# Side-chain substitutions in a minibinder against DsrE

The target was the sulfur reduction protein DsrE from the Terrabacteria group, or possibly one domain of it. The site was a largely hydrophobic surface of helices, strands and loops, bordered by charged residues. The binder was a helical protein of 74 residues.

Target sequence: MKTLTMFLTTTPYAYENTHTAIQLARAALDKGYAVNLFASADGVHNFSRDQNPKGLPHASKEFAELMARGLRVELCGTCLNFRGIGADDFLPGAEPSSMKRLFGLMKLSDVFITLGS

Starting binder: SRRSEERFETFFFRLVQIVERYFGGRFSERIEEILERFVEGDMTPRELYRELKKQGFSEEDISALLREYEELMQ

Structure prediction before any mutation:
């Protein structure tokens, strides 16, 4: 089984990176990959519970569906702290994480992709 | 402060890029341990050079990595 990890640093509604992450995760899950997403910086906002994307795709709903299919989501804990985002503010199943854990994901992954600005 | 937060996030993103460029296909538990020690300040640049040379990295690649890291740290 191959492993894909994505490192996502951009907000869901100002960049195409969220759409790219969603499509890559879906395609990789369809192919039987283990799929991880590590969100850092503004990328943590992709996993906010209270999104109101008027006229745009609902990023948190798309990611929740993918997580139900096995997408594993980790969020940079320092970046959450900088933004005042607590455990009650992001999707269930997404976990606070660290730089050490990201290095572990990079080591385990057959494919590692950065999606940033 | 907002500037400190932006510097951390820029540093983190840049460090991930450097690690992927120089260690992607060779990133092992030993390499991970070496890099963590260096980032945490537990290893001097000279010690990092010696440890990576033991792992089979070329002197050219190690020197380039150290130059990029120094630029990142200003």
């Amino acid at each position: 089984m191959k492993t894909l990890t994505m490192f996502l640093t951009t907000t869901p509604y100002a960049y195409e990176n969220t759409h790219t992450a969603i499509q890559l995760a879906r395609a990789a899950l369809d192919k039987g990959y283990a799929v991880n997403l590590f969100a850092s910086a503004d990328g943590v906002h992709n996993f906010s519970r209270d999104q109101n994307p008027k006229g745009l795709p609902h990023a948190s709903k798309e990611f929740a569906e993918l997580m139900a299919r096995g997408l594993r989501v980790e969020l940079c804990g320092t970046c959450l702290n900088f933004r005042g985002i607590g455990a009650d503010d992001f999707l269930p199943g997404a976990e606070p994480s660290s730089m050490k854990r990201l290095f572990g994901l990079m080591k385990l992954s057959d494919v590692f992709i950065t999606l940033g600005s | 402060s907002r500037r400190s937060e932006e510097r951390f996030e820029t540093f983190f993103f840049r460090l991930v890029q450097i690690v992927e460029r120089y260690f992607g296909g060779r990133f092992s538990e030993r390499i991970e341990e070496i890099l963590e020690r260096f980032v945490e300040g537990d290893m001097t640049p000279r010690e990092l050079y010696r440890e990576l040379k033991k792992q089979g990295f070329s002197e050219e690649d190690i020197s380039a990595l150290l130059r990029e890291y120094e630029e990142l740290m200003q």

The binder's first helix ran from target Phe82 and Arg83, across Phe7 and Met99, to Met106 and Phe112. A loop and the second helix lay against target Lys100, Phe103 and Lys107. All structures and changes in binding came from computation, and none was measured. Each mutant was compared with its parent, the best design up to that point.

## Around target Phe103 and Met106

The first mutant carried tryptophan in place of Phe27, a binder loop residue resting against target Phe103, Met106 and Lys107. It was predicted to bind much more weakly. No reliable pose emerged, and the larger indole ring may simply not have fitted between these side chains.

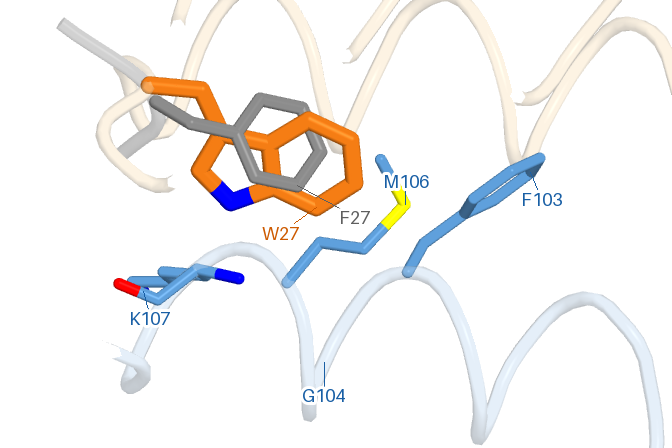
Tryptophan in place of Phe27 near target Phe103, Met106 and Lys107, with the old side chain gray, the new one orange and target residues blue. Throughout, dashed lines are the polar contacts of just the one model drawn; the text goes by what most predictions agree on, which may be fewer bonds.

Alanine was tried in place of Val19, which contacted target Met106 from the first helix. The result was a large predicted loss, again without a dependable pose. Removing valine's methyl groups probably left a gap in the hydrophobic packing.

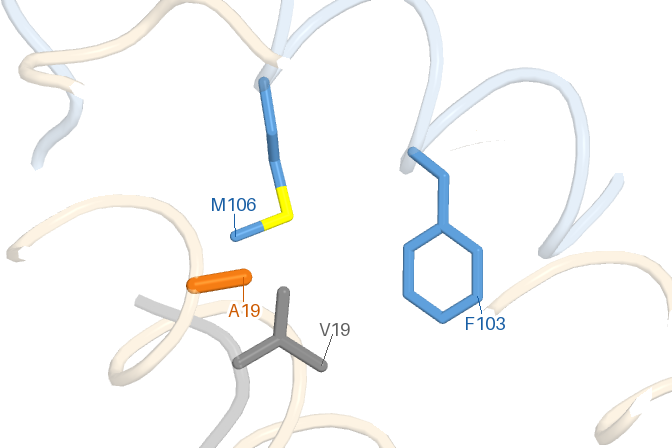
Alanine in place of Val19, laid onto the parent's pose, with target Phe103 and Met106.

In the second helix, isoleucine was put in place of Glu36, which lay against target Lys100 and Phe103. This mutant was predicted to bind more tightly and became the parent. Ile36 touched only Lys100, while binder Gly24 gained a backbone hydrogen bond to target Phe112. A compact, branched side chain may have suited the lysine's hydrocarbon stem and let the binder settle differently.

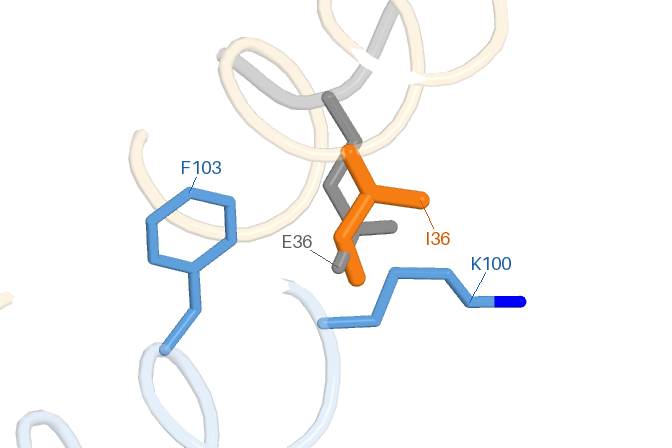
Isoleucine in place of Glu36, with target Lys100 and Phe103.

Methionine in place of the new Ile36, next to target Lys100, gave a large predicted loss. Met36 reached Phe103 as well, but the Gly24 hydrogen bond disappeared, along with the contacts of binder Arg26 with target Asp110 and binder Val39 with target Phe103. Shape therefore seemed to matter more here than hydrophobicity alone.

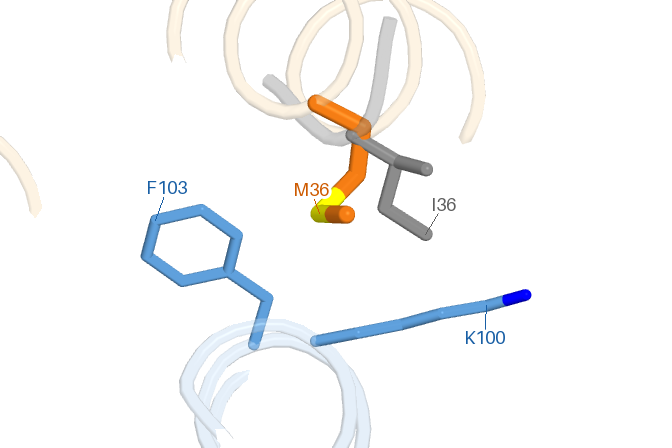
Methionine in place of Ile36, with target Lys100 and Phe103.

## Acidic positions on the two helices

Binder Glu9 packed against target Ala41, Cys79 and Phe82 and formed a salt bridge with Arg83. With phenylalanine in its place, predicted binding was far weaker. The ring lay against target Phe7, Ser40 and Met99, the pose shifted, and binder Phe8 left target Thr78 and Phe82. Both the missing charge and the added bulk could have contributed.

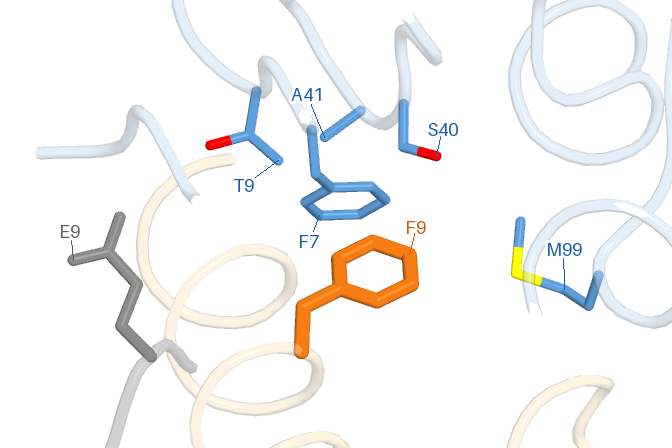
Phenylalanine in place of Glu9, with the old binder laid onto the new pose and target Phe7, Ser40, Ala41 and Met99 shown.

The next mutant combined methionine in place of Glu5, which touched target Phe82, with glutamate in place of Ile36, beside target Lys100. The pair brought a large predicted loss. Met5 still met Phe82 and Glu36 formed a salt bridge with Lys100, but the binder's Gly24 and Arg26 interactions were again lost. This resemblance to the Met36 mutant suggested that losing isoleucine was costly, although Met5 was never tested alone.

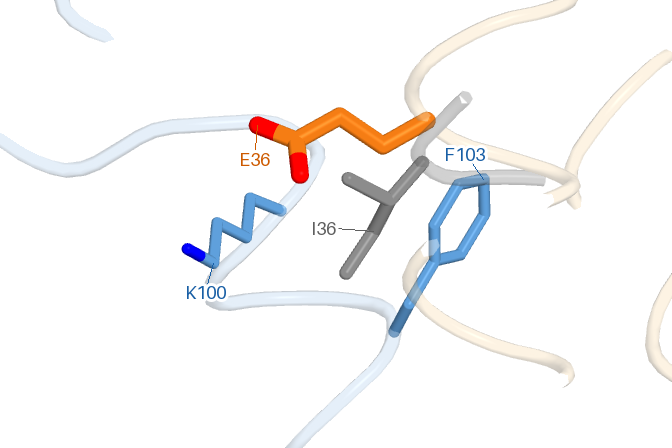
Glutamate in place of Ile36, with target Lys100 and Phe103.

Serine in place of Glu29 was paired with aspartate in place of Glu40. In the parent, Glu29 grazed target Lys107 and Glu40 formed a salt bridge with target Lys100. The mutant was predicted to bind much more weakly and had no trustworthy pose. Less negative charge near Lys107 and a shorter reach toward Lys100 were both possible causes.

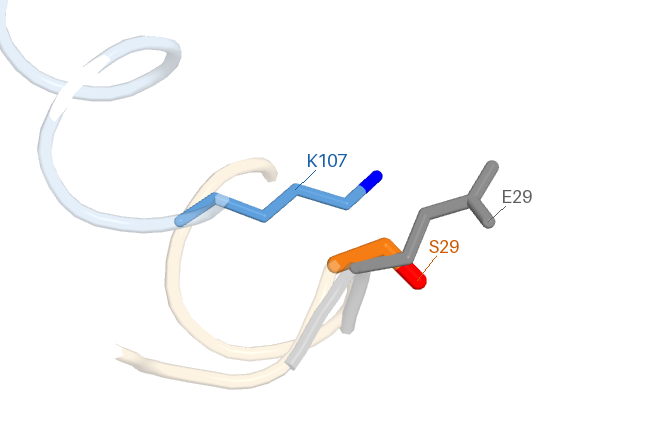
Serine in place of Glu29, with target Lys107.

## The turn between the helices

Arginine was introduced in place of Phe23, which ended the binder's first helix and had no steady target contact. A predicted gain followed, and the substitution was carried forward. Arg23 packed against target Met106 and Phe112 and hydrogen-bonded to the backbone of Met106, Ser109 and Asp110, although the Gly24 bond was lost. Arginine probably suited this spot because its long stem could cross hydrophobic surface and present hydrogen-bond donors to backbone carbonyls, which phenylalanine cannot do.

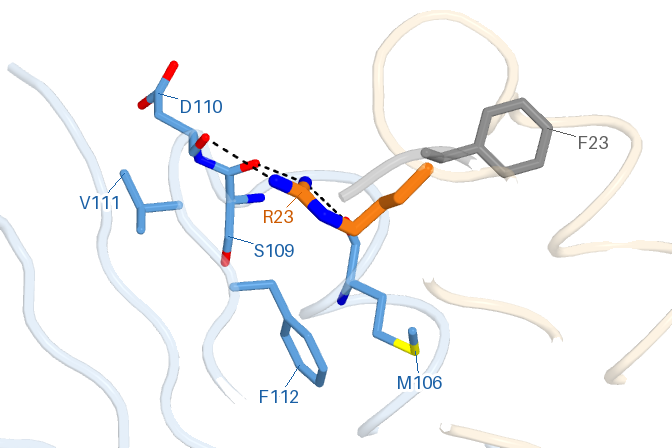
Arginine in place of Phe23, with target Met106, Ser109, Asp110 and Phe112.

In the binder's loop, Ser28 only brushed target Lys107. Threonine in its place weakened predicted binding. Thr28 remained just as peripheral, binder Val16 gained contact with target Met106, and the salt bridge from binder Glu40 to target Lys100 broke. The local contacts offered no clear explanation.

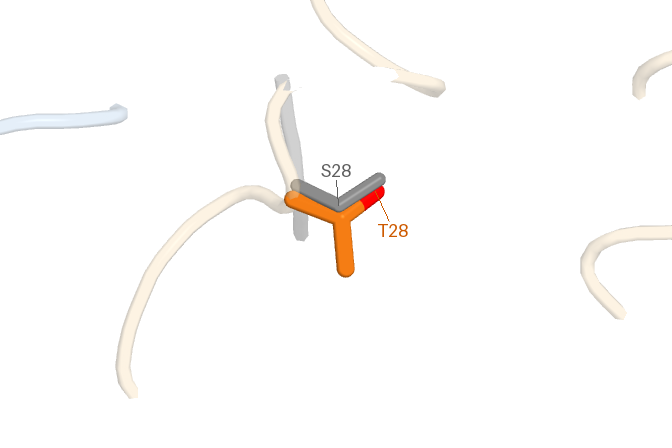
Threonine in place of Ser28, with no target residue close enough to be drawn.

## The face of the first helix

One mutant had leucine in place of Phe8 and threonine in place of Phe13. Binder Phe8 covered target Cys76, Thr78, Phe82 and Met99, while Phe13 lay on target Thr9, Thr114 and Gly116. The predicted loss was large. Leu8 made no lasting contact, Thr13 scarcely reached target Phe7 and Thr9, and binder Phe12 lost part of its packing. The smaller side chains apparently failed to fill the space, but their separate costs remained unknown.

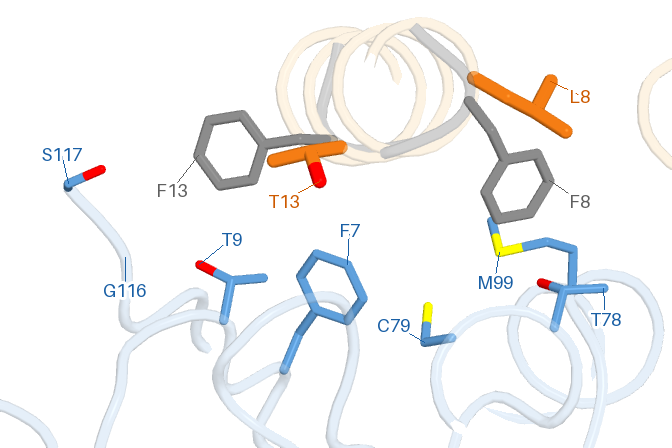
Leucine in place of Phe8 and threonine in place of Phe13, with target Phe7, Thr9, Thr78, Met99 and Gly116.

Methionine was then tried in place of Glu9, the partner of target Arg83 and neighbour of Ala41, Cys79 and Phe82. This mutant was predicted to bind far more weakly. Met9 retained only Cys79, and binder Phe8 again came away from target Thr78 and Phe82. Since both flexible and aromatic replacements had this effect, the salt bridge probably helped to position this end of the helix.

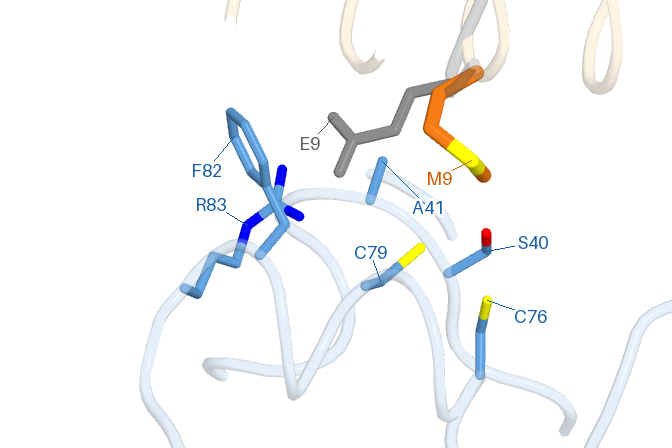
Methionine in place of Glu9, with target Ala41, Cys79, Phe82 and Arg83.

Leucine in place of Ser4, which had no stable target contact, was combined with asparagine in place of Glu20, which rested on target Phe112. Together they produced a predicted gain, and both entered the parent. Leu4 stayed clear of the target and Asn20 kept the Phe112 contact, while binder Phe13 and Val16 picked up target Phe7 and Met106, respectively. Removing a charge from hydrophobic surroundings may have helped, as might leucine's preference for helices, but neither substitution was isolated.

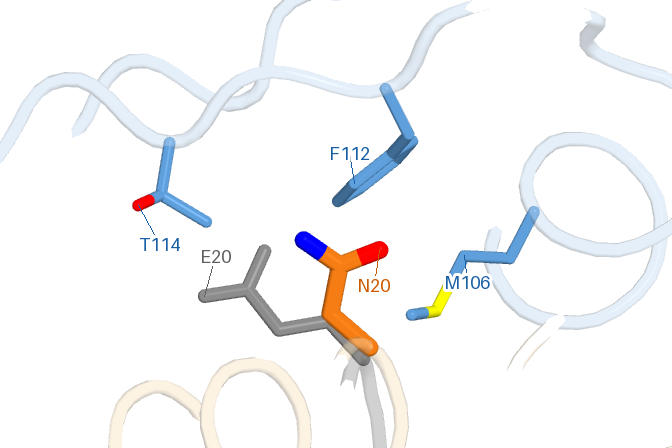
Asparagine in place of Glu20, with target Met106, Phe112 and Thr114.

Binder Phe12 sat among target Phe7, Phe38, Ser40, Cys76, Met99 and Leu102. With glutamine in its place, the binder was predicted to bind more tightly, and this mutant became the parent. Gln12 kept Phe7 and Met99 and hydrogen-bonded to Ser40, while binder Val16 reached target Leu102. A slimmer side chain with an amide tip may have better matched a hydrophobic pocket containing a serine.

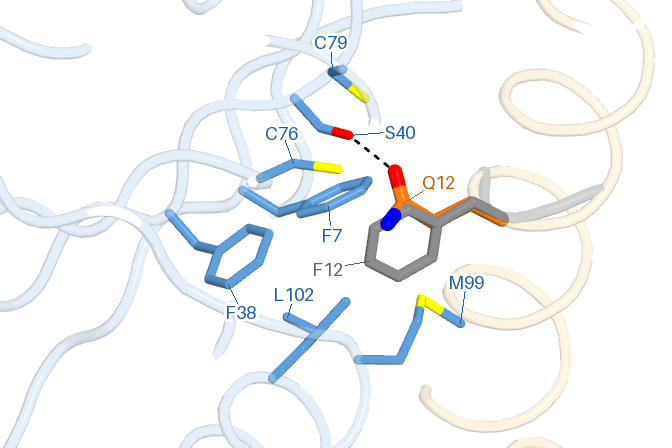
Glutamine in place of Phe12, with target Phe7, Phe38, Ser40, Met99 and Leu102.

## Along the helix bearing target Lys100, Phe103 and Lys107

By this stage, binder Glu40 made only glancing contact with target Lys100. Glutamine in its place left predicted binding essentially unchanged and was not retained. Gln40 was equally marginal, suggesting that the charge contributed little.

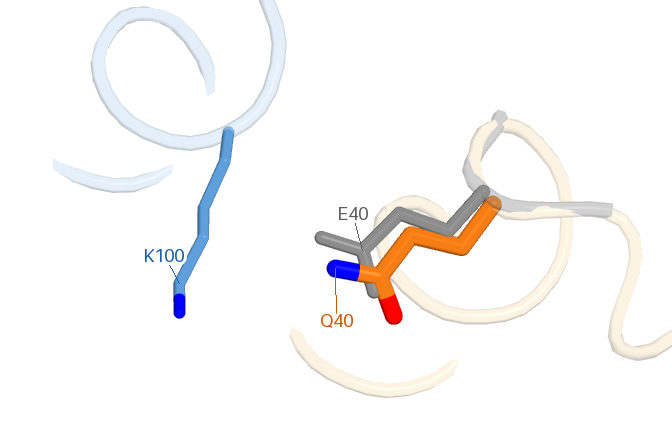
Glutamine in place of Glu40, with target Lys100.

Aspartate in place of the same loosely engaged Glu40 also made no appreciable difference to predicted binding, so the parent stood. Asp40 formed a salt bridge with target Lys100, while binder Val39 lost contact with target Met99. This tolerance pointed to Ser29 as the likelier problem in the earlier double mutant, although the parent had since changed.

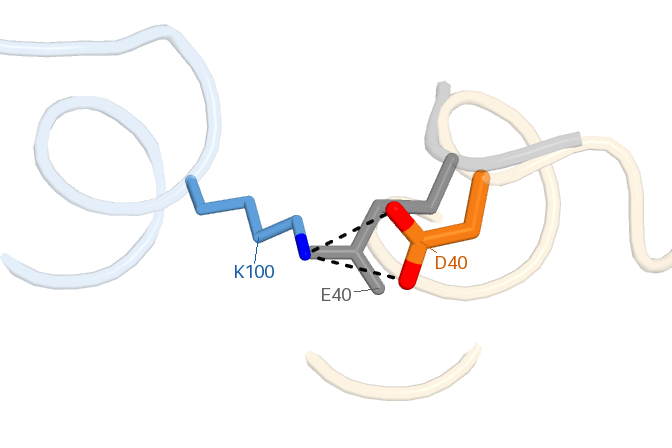
Aspartate in place of Glu40, with target Lys100.

Binder Glu29, at the fringe of target Lys107, was next replaced by aspartate. Predicted binding stayed about level, and glutamate was kept. Asp29 did form a salt bridge with Lys107, but such exposed ion pairs compete with water and may add little.

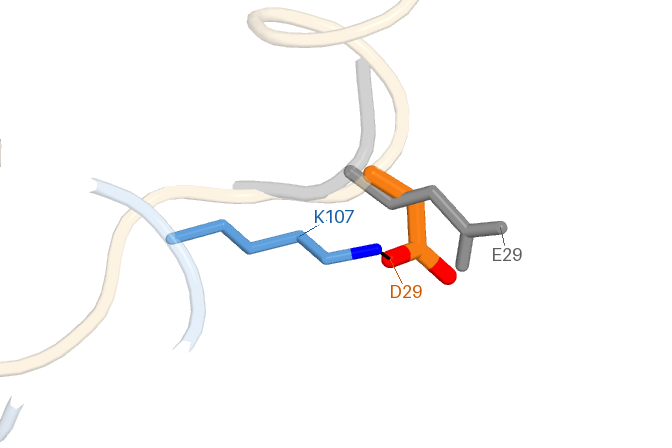
Aspartate in place of Glu29, with target Lys107.

Alanine in place of Leu15, which packed against target Phe103 from the first helix, led to a predicted loss. Ala15 had no consistent target contact, and a hydrogen bond that binder Asn20 made to the target Phe112 backbone in this parent disappeared. New packing by binder Phe11 and Gln12 apparently did not make up for the uncovered ring.

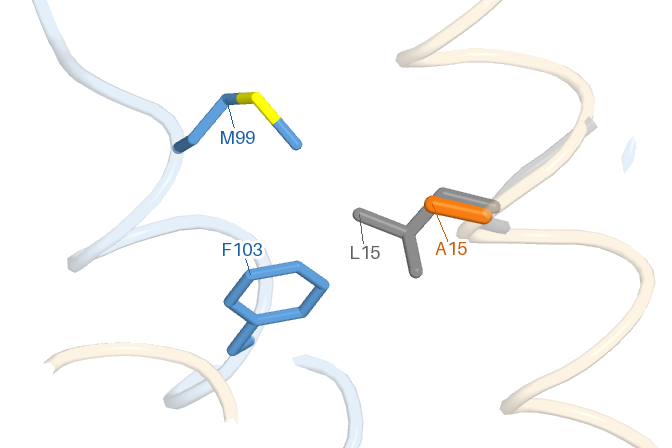
Alanine in place of Leu15, with target Met99 and Phe103.

## The interface as a whole

The best design was the Gln12 mutant, which also carried Leu4, Asn20, Arg23 and Ile36. Its interface was modelled with confidence, and it was predicted to bind much more tightly than the starting design.

Final binder: SRRLEERFETFQFRLVQIVNRYRGGRFSERIEEILIRFVEGDMTPRELYRELKKQGFSEEDISALLREYEELMQ

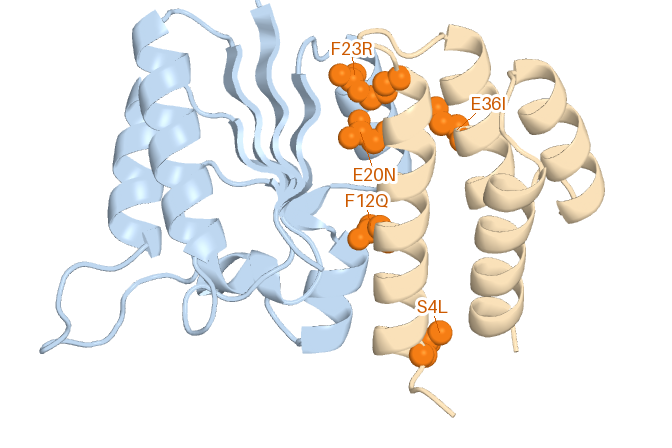
The final complex, with the target pale blue, the binder pale orange and side chains that differ from the start as orange spheres.

The predictions favored a closely fitted hydrophobic surface: binder Leu15 on target Phe103, Val19 on Met106, Phe27 against Met106 and Lys107, and the branched Ile36 beside Lys100. They also favored keeping binder Phe8 and Phe13, tested only as a pair. Polar side chains were preferred where they had specific partners, with binder Glu9 meeting target Arg83, Gln12 meeting Ser40, and Arg23 meeting the backbone around Ser109. Asn20 suited target Phe112, though its benefit was not separated from that of Leu4.

The changes to avoid, by these predictions, were hydrophobic replacements for binder Glu9, alanine at positions 15 or 19, extra bulk at 27 or 28, and long, flexible side chains at 36. Positions 29 and 40 tolerated the conservative substitutions tried singly, but new salt bridges from them to the target's lysines brought no predicted gain.